The target is a DUF6455 domain-containing protein from Hyphomicrobiales: MFSIRNLFDHSGNQLLFQAMLDKLGLRQAILTRHNSGTVMRRAEERCAECGREESCRIWLDEMDEPIEAPRFCRNHDLFERLKHDIEAEELLQTAR

The starting binder is a nanobody (VHH): EVQLQASGGGLVQAGGSLRLSCAASGSRVLILESAWYRQSPGKERELVAKSEGSTTTYADSVKGRFTISNDAAKNTVDLQMNSLKPEDTAVYYCNAEIYDLRRPGLGSPDVWGQGTQVTVSS

Here is the predicted structure of the unmutated complex.
Amino acid sequence: MFSIRNLFDHSGNQLLFQAMLDKLGLRQAILTRHNSGTVMRRAEERCAECGREESCRIWLDEMDEPIEAPRFCRNHDLFERLKHDIEAEELLQTAR
Amino acid sequence: EVQLQASGGGLVQAGGSLRLSCAASGSRVLILESAWYRQSPGKERELVAKSEGSTTTYADSVKGRFTISNDAAKNTVDLQMNSLKPEDTAVYYCNAEIYDLRRPGLGSPDVWGQGTQVTVSS
């Protein structure tokens, strides 16, 4: 009998991506994007192919309140774009 | 600034073994990618072994005899060399992509160690 539990198992790399979002405070920013499903899938694919899981885990454990993902992260540019989008939105709101 | 220090070279008889080690300076660095190269007199430096994430690559001339290993937390890159041949005589150099946890703005530059001589006698 085919187990349904196996269909919903997550790779360790997906957990690292989620942990990075939380560490950088970007979870809500990515979830509220209009195309969030596509962005999430592509980011998770980059993590699945990354190969630097041990370094990522150590970075997550060692860094305290980082303002930027490590530059070795394949999603670094995505995270910087999300930060820029948040800052731009805040500036537009305060300009009113 | 992070530096790499290679050690473990020396003179060994054919069929013997050596373990080369390459240590990164500093207490809070990650070795992301690493490689060992070698250079014989009059020849260009050649790749011996490379570690890229979960993928390892070896020169055909050393495959099955040499093993690269590293631990991102230990700041070392090792090359275990078994069944050594006189043709393995060379200066061996380590190279690594290094991330400094205390200086994240520097990125992860490639760093070279000084060479260590390996001489295999008949």
């Amino acid at each position: 009998m085919f187990s349904i539990r196996n269909l919903f198992d997550h790779s360790g790399n997906q957990l690292l991506f989620q942990a990075m979002l939380d560490k950088l405070g970007l979870r809500q920013a990515i979830l509220t994007r209009h195309n969030s499903g596509t962005v999430m899938r592509r980011a998770e694919e980059r993590c699945a192919e990354c190969g630097r899981e041990e370094s990522c885990r150590i970075w997550l454990d060692e860094m305290d309140e980082p303002i930027e993902a490590p530059r070795f992260c394949r999603n670094h540019d995505l995270f910087e774009r999300l930060k820029h989008d948040i800052e731009a939105e805040e500036l537009l709101q305060t300009a009113r | 600034e992070v530096q790499l220090q290679a050690s473990g070279g020396g003179l060994v008889q054919a069929g013997g073994s050596l373990r080369l080690s390459c240590a990164a300076s500093g207490s809070r660095v990650l070795i992301l990618e690493s490689a060992w190269y070698r250079q014989s007199p009059g020849k260009e430096r050649e790749l011996v072994a490379k570690s890229e994430g979960s993928t390892t690559t070896y020169a055909d001339s050393v495959k099955g005899r040499f093993t690269i290993s590293n631990d991102a937390a230990k700041n070392t890159v090792d090359l275990q060399m078994n069944s050594l041949k006189p043709e393995d005589t060379a200066v061996y150099y380590c190279n690594a992509e290094i991330y400094d946890l205390r200086r994240p703005g520097l990125g992860s530059p490639d760093v070279w160690g000084q060479g260590t001589q390996v001489t295999v006698s008949s």

The site runs from target A48 to F72, combining helical residues such as S55, W59 and E62 with loop residues such as G51, R52, M63 and I67. Both chains are numbered sequentially, without an antibody numbering scheme. Each effect described comes from a computed assessment of a predicted structure, and neither is measured.

## Variant 1

In the binder's CDR3, L101 rests against target W59, E62 and M63, while G105 has no stable contact. What does L101F+G105Y do?

Predicted binding is improved, and this becomes the current lead. F101 meets the same three residues, and Y105 finds no lasting partner. A flat ring may cover the tryptophan and methionine better than leucine does, but this variant cannot separate the two mutations.

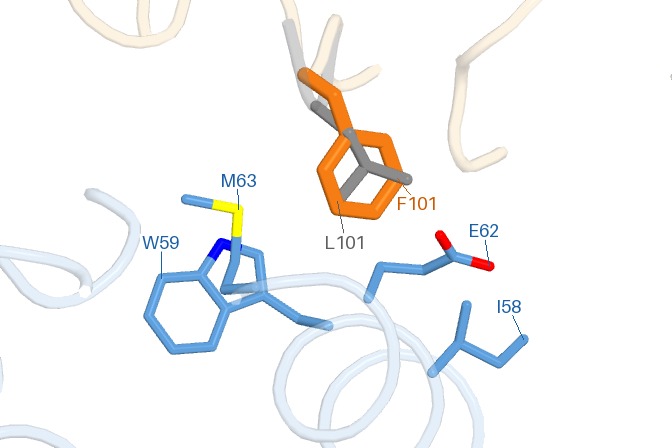
L101F beside target I58, W59, E62 and M63, with the old side chain gray, the new one orange and target residues blue. Each close-up shows one of several predicted models, with close polar atoms joined by dashes; the discussion ignores those that don't recur across predictions.

## Variant 2

Binder L32, in CDR1, lies against target R52 and F72. How does L32Y fare?

It is strongly disfavored by the calculation. Y32 keeps F72 but loses R52, the binder shifts, and binder E97 loses its salt bridge to R52. New contacts with target E49, E54 and I67 do not compensate. Tyrosine is probably too bulky here.

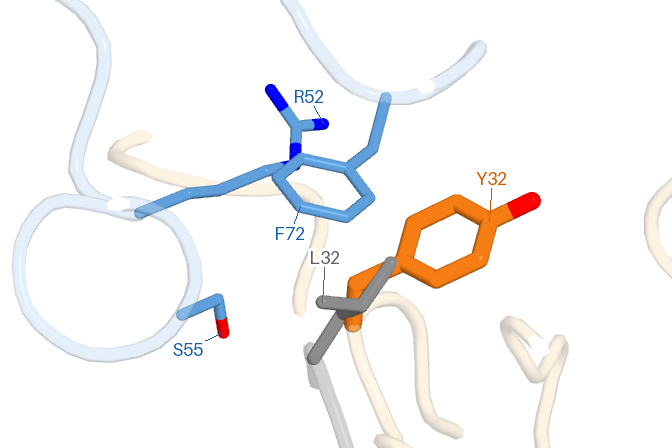
L32Y with target R52, S55 and F72.

## Variant 3

In the current lead, binder E33 (CDR1) grazes target R52, and S54 (CDR2) grazes target G51. In CDR3, F101 covers target W59, E62 and M63, and P109 has no regular partner. What follows from E33P+S54R+F101M+P109Y?

Predicted binding is greatly reduced. P33 touches R52, M101 keeps the same neighbors, and R54 gains a backbone hydrogen bond to target A48 and a salt bridge to target E53. However, binder Y99 loses its hydrogen bond to W59. Removing the ring at 101 or the acid near R52 could be responsible.

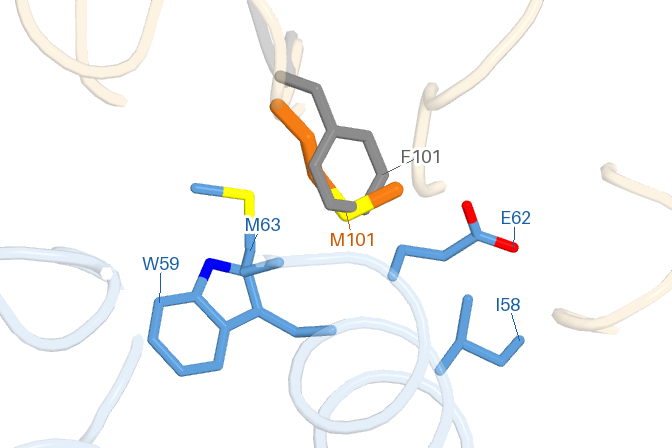
F101M with target I58, W59, E62 and M63.

## Variant 4

Binder L32 contacts target R52 and F72, and F101 contacts W59, E62 and M63. Binder S54 and S108 only brush target G51 and F72, respectively. What is the effect of L32K+S54G+F101M+S108Y?

The calculation heavily disfavors it and yields no reliable binding arrangement. Lysine at 32 would put a positive charge beside R52, a plausible problem, though any of the four mutations may contribute.

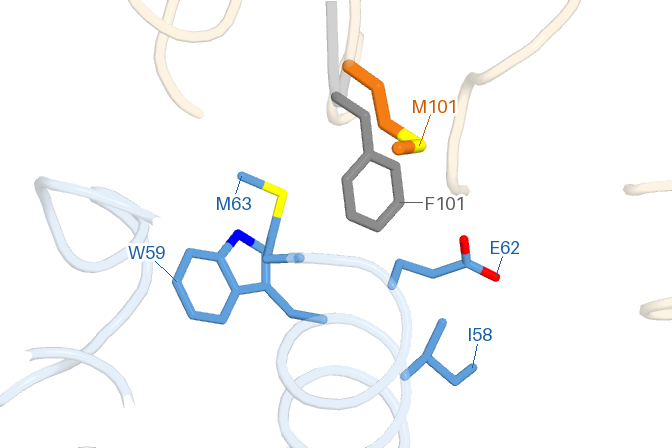
F101M, overlaid on the earlier design's pose, with target I58, W59, E62 and M63.

## Variant 5

Binder G107, in CDR3, makes only glancing contact with target R71. What happens with G107N?

The variant is favored by the calculation and becomes the current lead. N107 still only skims R71, but binder Y105 now lies against target I67 and E68 and hydrogen-bonds to the I67 backbone. Replacing a flexible glycine may settle the loop so that its tyrosine can engage.

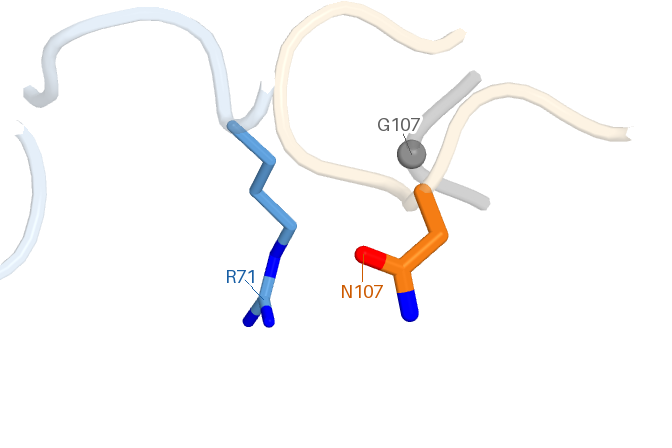
G107N with target R71.

## Variant 6

Neighboring binder L106 also just reaches target R71. How does L106E compare?

Predicted binding is essentially unchanged, so the current lead stays. Despite their opposite charges, E106 and R71 form no salt bridge, probably because they hardly meet.

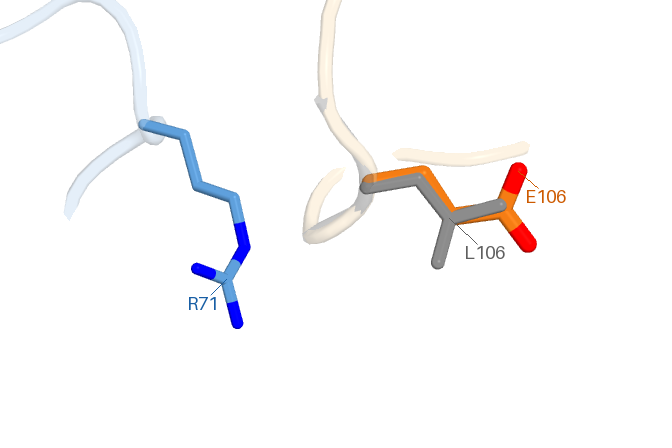
L106E with target R71.

## Variant 7

Binder F101 sits against target W59, E62 and M63. Binder Y105 contacts target I67 and E68, hydrogen-bonds to the I67 backbone, and uses its own backbone to bond to target R71. What does F101M+Y105R bring?

Predicted binding falls sharply. R105 keeps the R71 bond and forms a salt bridge with E68, but loses I67. M101 retains its neighbors, yet binder Y99's hydrogen bond to W59 disappears, as in variant 3. The new charge pair apparently cannot make up for losing two aromatic rings.

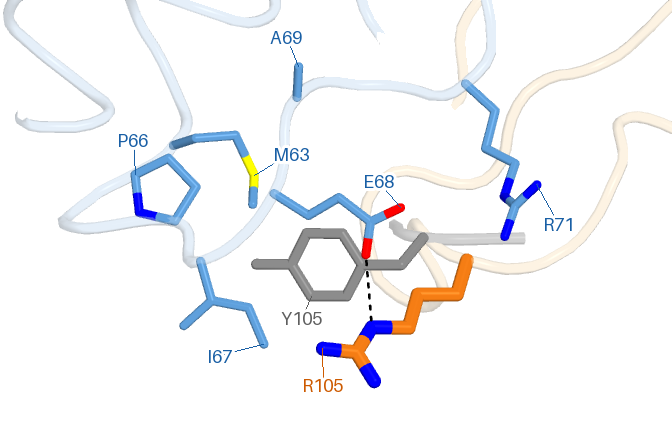
Y105R with target M63, P66, I67, E68, A69 and R71.

## Variant 8

Binder Y105 engages target I67, E68 and R71. What does Y105K do alone?

It is strongly disfavored by the calculation. Only the backbone bond to R71 remains, with no salt bridge to E68. This single mutation suggests that tyrosine's packing and hydrogen bonding matter more here than a complementary charge.

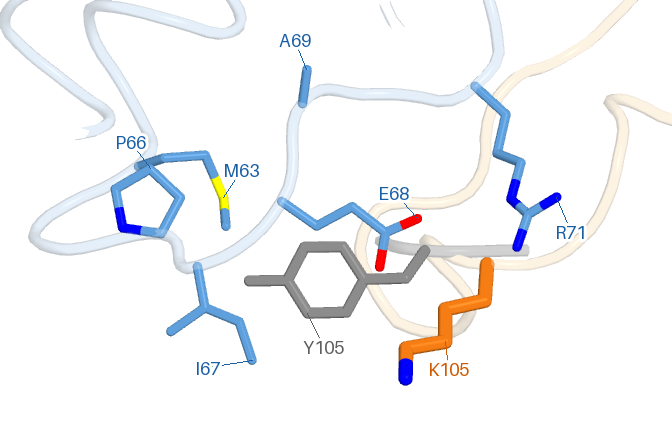
Y105K with target M63, P66, I67, E68, A69 and R71.

## Variant 9

Binder L32 touches target R52 and F72, and E97 in CDR3 forms a salt bridge with R52. How does L32V+E97R fare?

Predicted binding is much reduced, and the model cannot place the binder with confidence. Reversing the charge at 97 would turn attraction to R52 into repulsion, while valine may be too short at 32. Their separate costs are unknown.

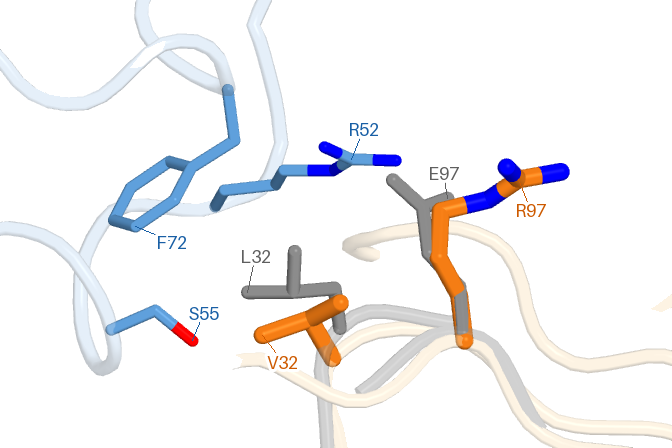
L32V+E97R, overlaid on the earlier design's pose, with target R52, S55 and F72.

## Variant 10

Binder S54 lightly touches target G51. What comes of S54D?

The calculation rates it about level with the current lead, which is retained. D54 sits near the like-charged target E53 without a clear penalty, perhaps because water screens the two acids.

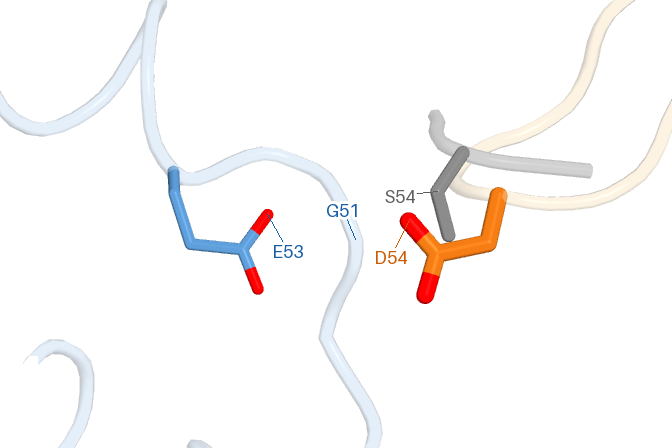
S54D with target G51 and E53.

## Variant 11

Binder L30, in CDR1, contacts target S55, I58 and F72. Binder G53 and S54 skim target G51, and P109 has no stable contact. What is the effect of L30I+G53A+S54R+P109Y?

Predicted binding is improved, making this the current lead. I30 trades F72 for W59, and A53 settles against G51. R54 lies along target E49 and G51 and hydrogen-bonds to the A48 backbone, while Y109 remains unengaged. Broader coverage around G51 may help, though no mutation is isolated. S54R and P109Y also appeared in variant 3, which points suspicion there toward E33P or F101M.

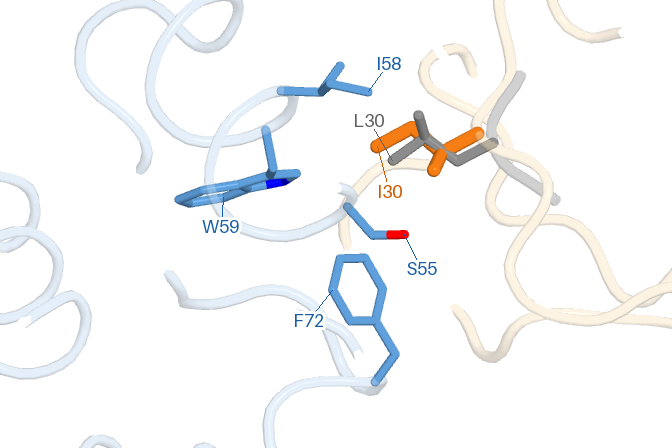
L30I with target S55, I58, W59 and F72.

## Variant 12

Binder L106 remains at the fringe of target R71. What does L106V do?

Predicted binding stays about the same, and the mutation is not kept. V106 has equally little contact. As with glutamate, the result suggests that this side chain contributes little to the interface.

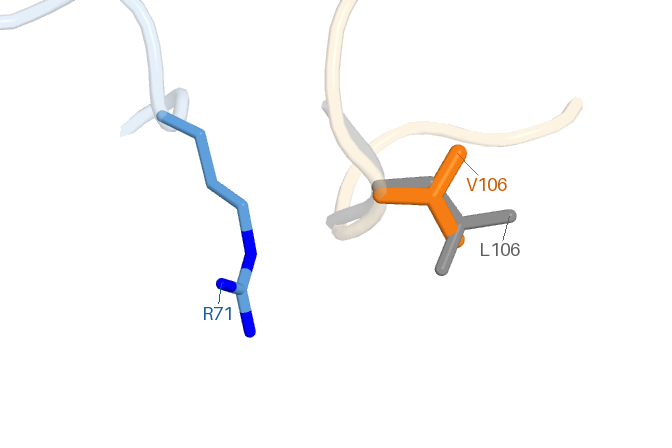
L106V with target R71.

## Variant 13

Binder A53 rests on target G51, and Y105 engages target I67, E68 and R71. How does A53K+Y105W compare?

It is disfavored by the calculation. K53 touches G51 and the positively charged target R52, while binder R54 loses target E49. W105 keeps only the backbone bond to R71. Tryptophan may not reproduce tyrosine's fit, and lysine may crowd CDR2; either could explain the decline.

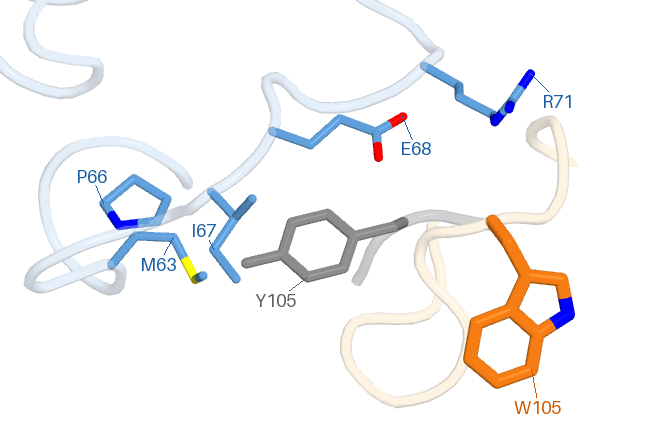
Y105W with target M63, P66, I67, E68 and R71.

## Variant 14

Binder F101 spans target W59, E62 and M63, while L106 grazes target R71. What follows from F101L+L106G?

Predicted binding is reduced. L101 touches only E62, and binder Y99 loses its hydrogen bond to W59. G106 stays marginal. Since 106 tolerates other substitutions, the lost ring is the likelier cause, though glycine could also loosen the loop.

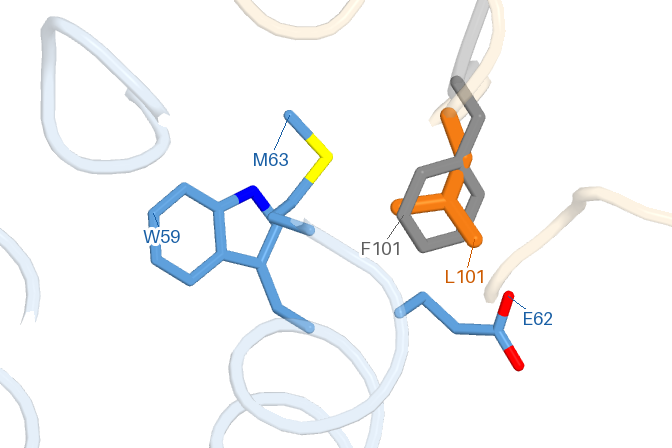
F101L with target W59, E62 and M63.

## Variant 15

Binder I30 contacts target S55, I58 and W59, L32 contacts R52 and F72, and E97 pairs with R52. Binder Y99, in CDR3, hydrogen-bonds to target W59 and nestles against W59, P70 and F72. What happens with I30V+L32N+E97K+Y99H?

The calculation strongly disfavors it, and no dependable pose emerges. The mutations reduce nonpolar surface and again set a positive charge against R52. Either effect could disrupt the interface, so the blame cannot be assigned.

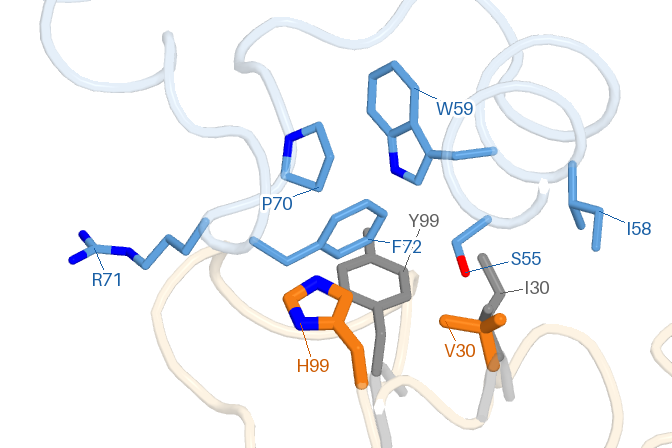
Y99H and I30V, overlaid on the earlier design's pose, with target S55, I58, W59, P70, R71 and F72.

## Variant 16

Binder F101 lies across target W59, E62 and M63. What does F101I do alone?

Predicted binding drops steeply. I101 retains only E62. Being hydrophobic is apparently insufficient, as the shorter, branched side chain misses the W59 and M63 surface that the ring covers.

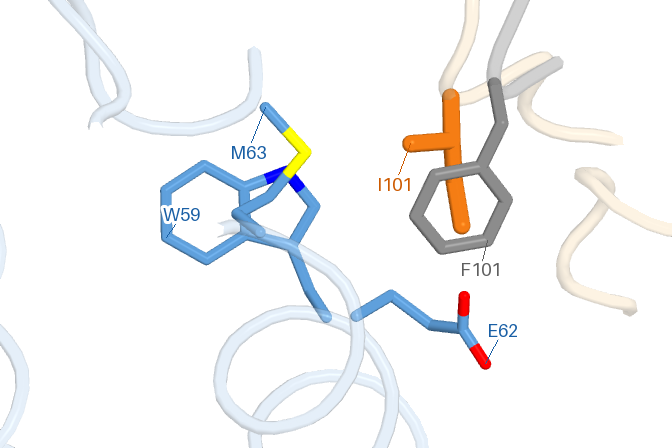
F101I with target W59, E62 and M63.

## The resulting design

The best design is variant 11, which carries L30I+G53A+S54R+L101F+G105Y+G107N+P109Y. Its modelled interface is confident, and its predicted binding is far better than the starting binder's.

Its sequence is: EVQLQASGGGLVQAGGSLRLSCAASGSRVIILESAWYRQSPGKERELVAKSEARTTTYADSVKGRFTISNDAAKNTVDLQMNSLKPEDTAVYYCNAEIYDFRRPYLNSYDVWGQGTQVTVSS

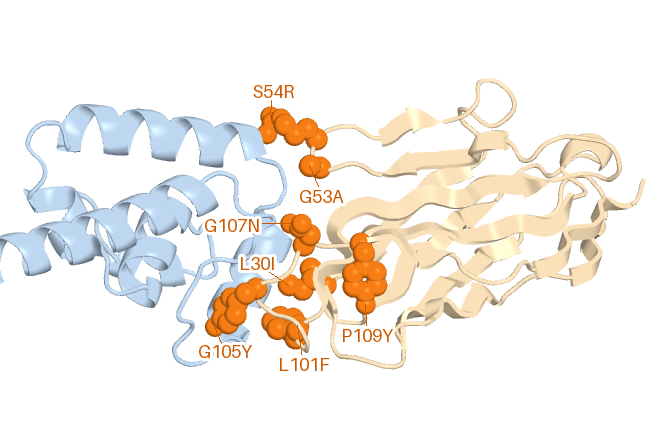
The whole final complex, with the target pale blue, the binder pale orange and side chains that differ from the start as orange spheres.

## What the target wants

The predictions favor an aromatic CDR3: binder F101 over target W59 and M63, Y99 among W59, P70 and F72, and Y105 against I67 and E68. Single mutations support F101 and Y105, along with N107, which seems to help indirectly. The case for Y99 rests mainly on its contacts.

In CDR1, the favored design has medium-sized aliphatic residues at 30 and 32. Binder E33 and E97 pair with target R52, and binder R28 pairs with target E62. In CDR2, A53 and R54 cover target G51, although they are favored only as part of a combination. Binder position 106 accepts leucine, valine or glutamate about equally.

The calculations argue against tyrosine at 32, isoleucine at 101 and lysine at 105. With less certainty, because the mutations come in groups, they also discourage other replacements for those three residues and positive charges facing target R52.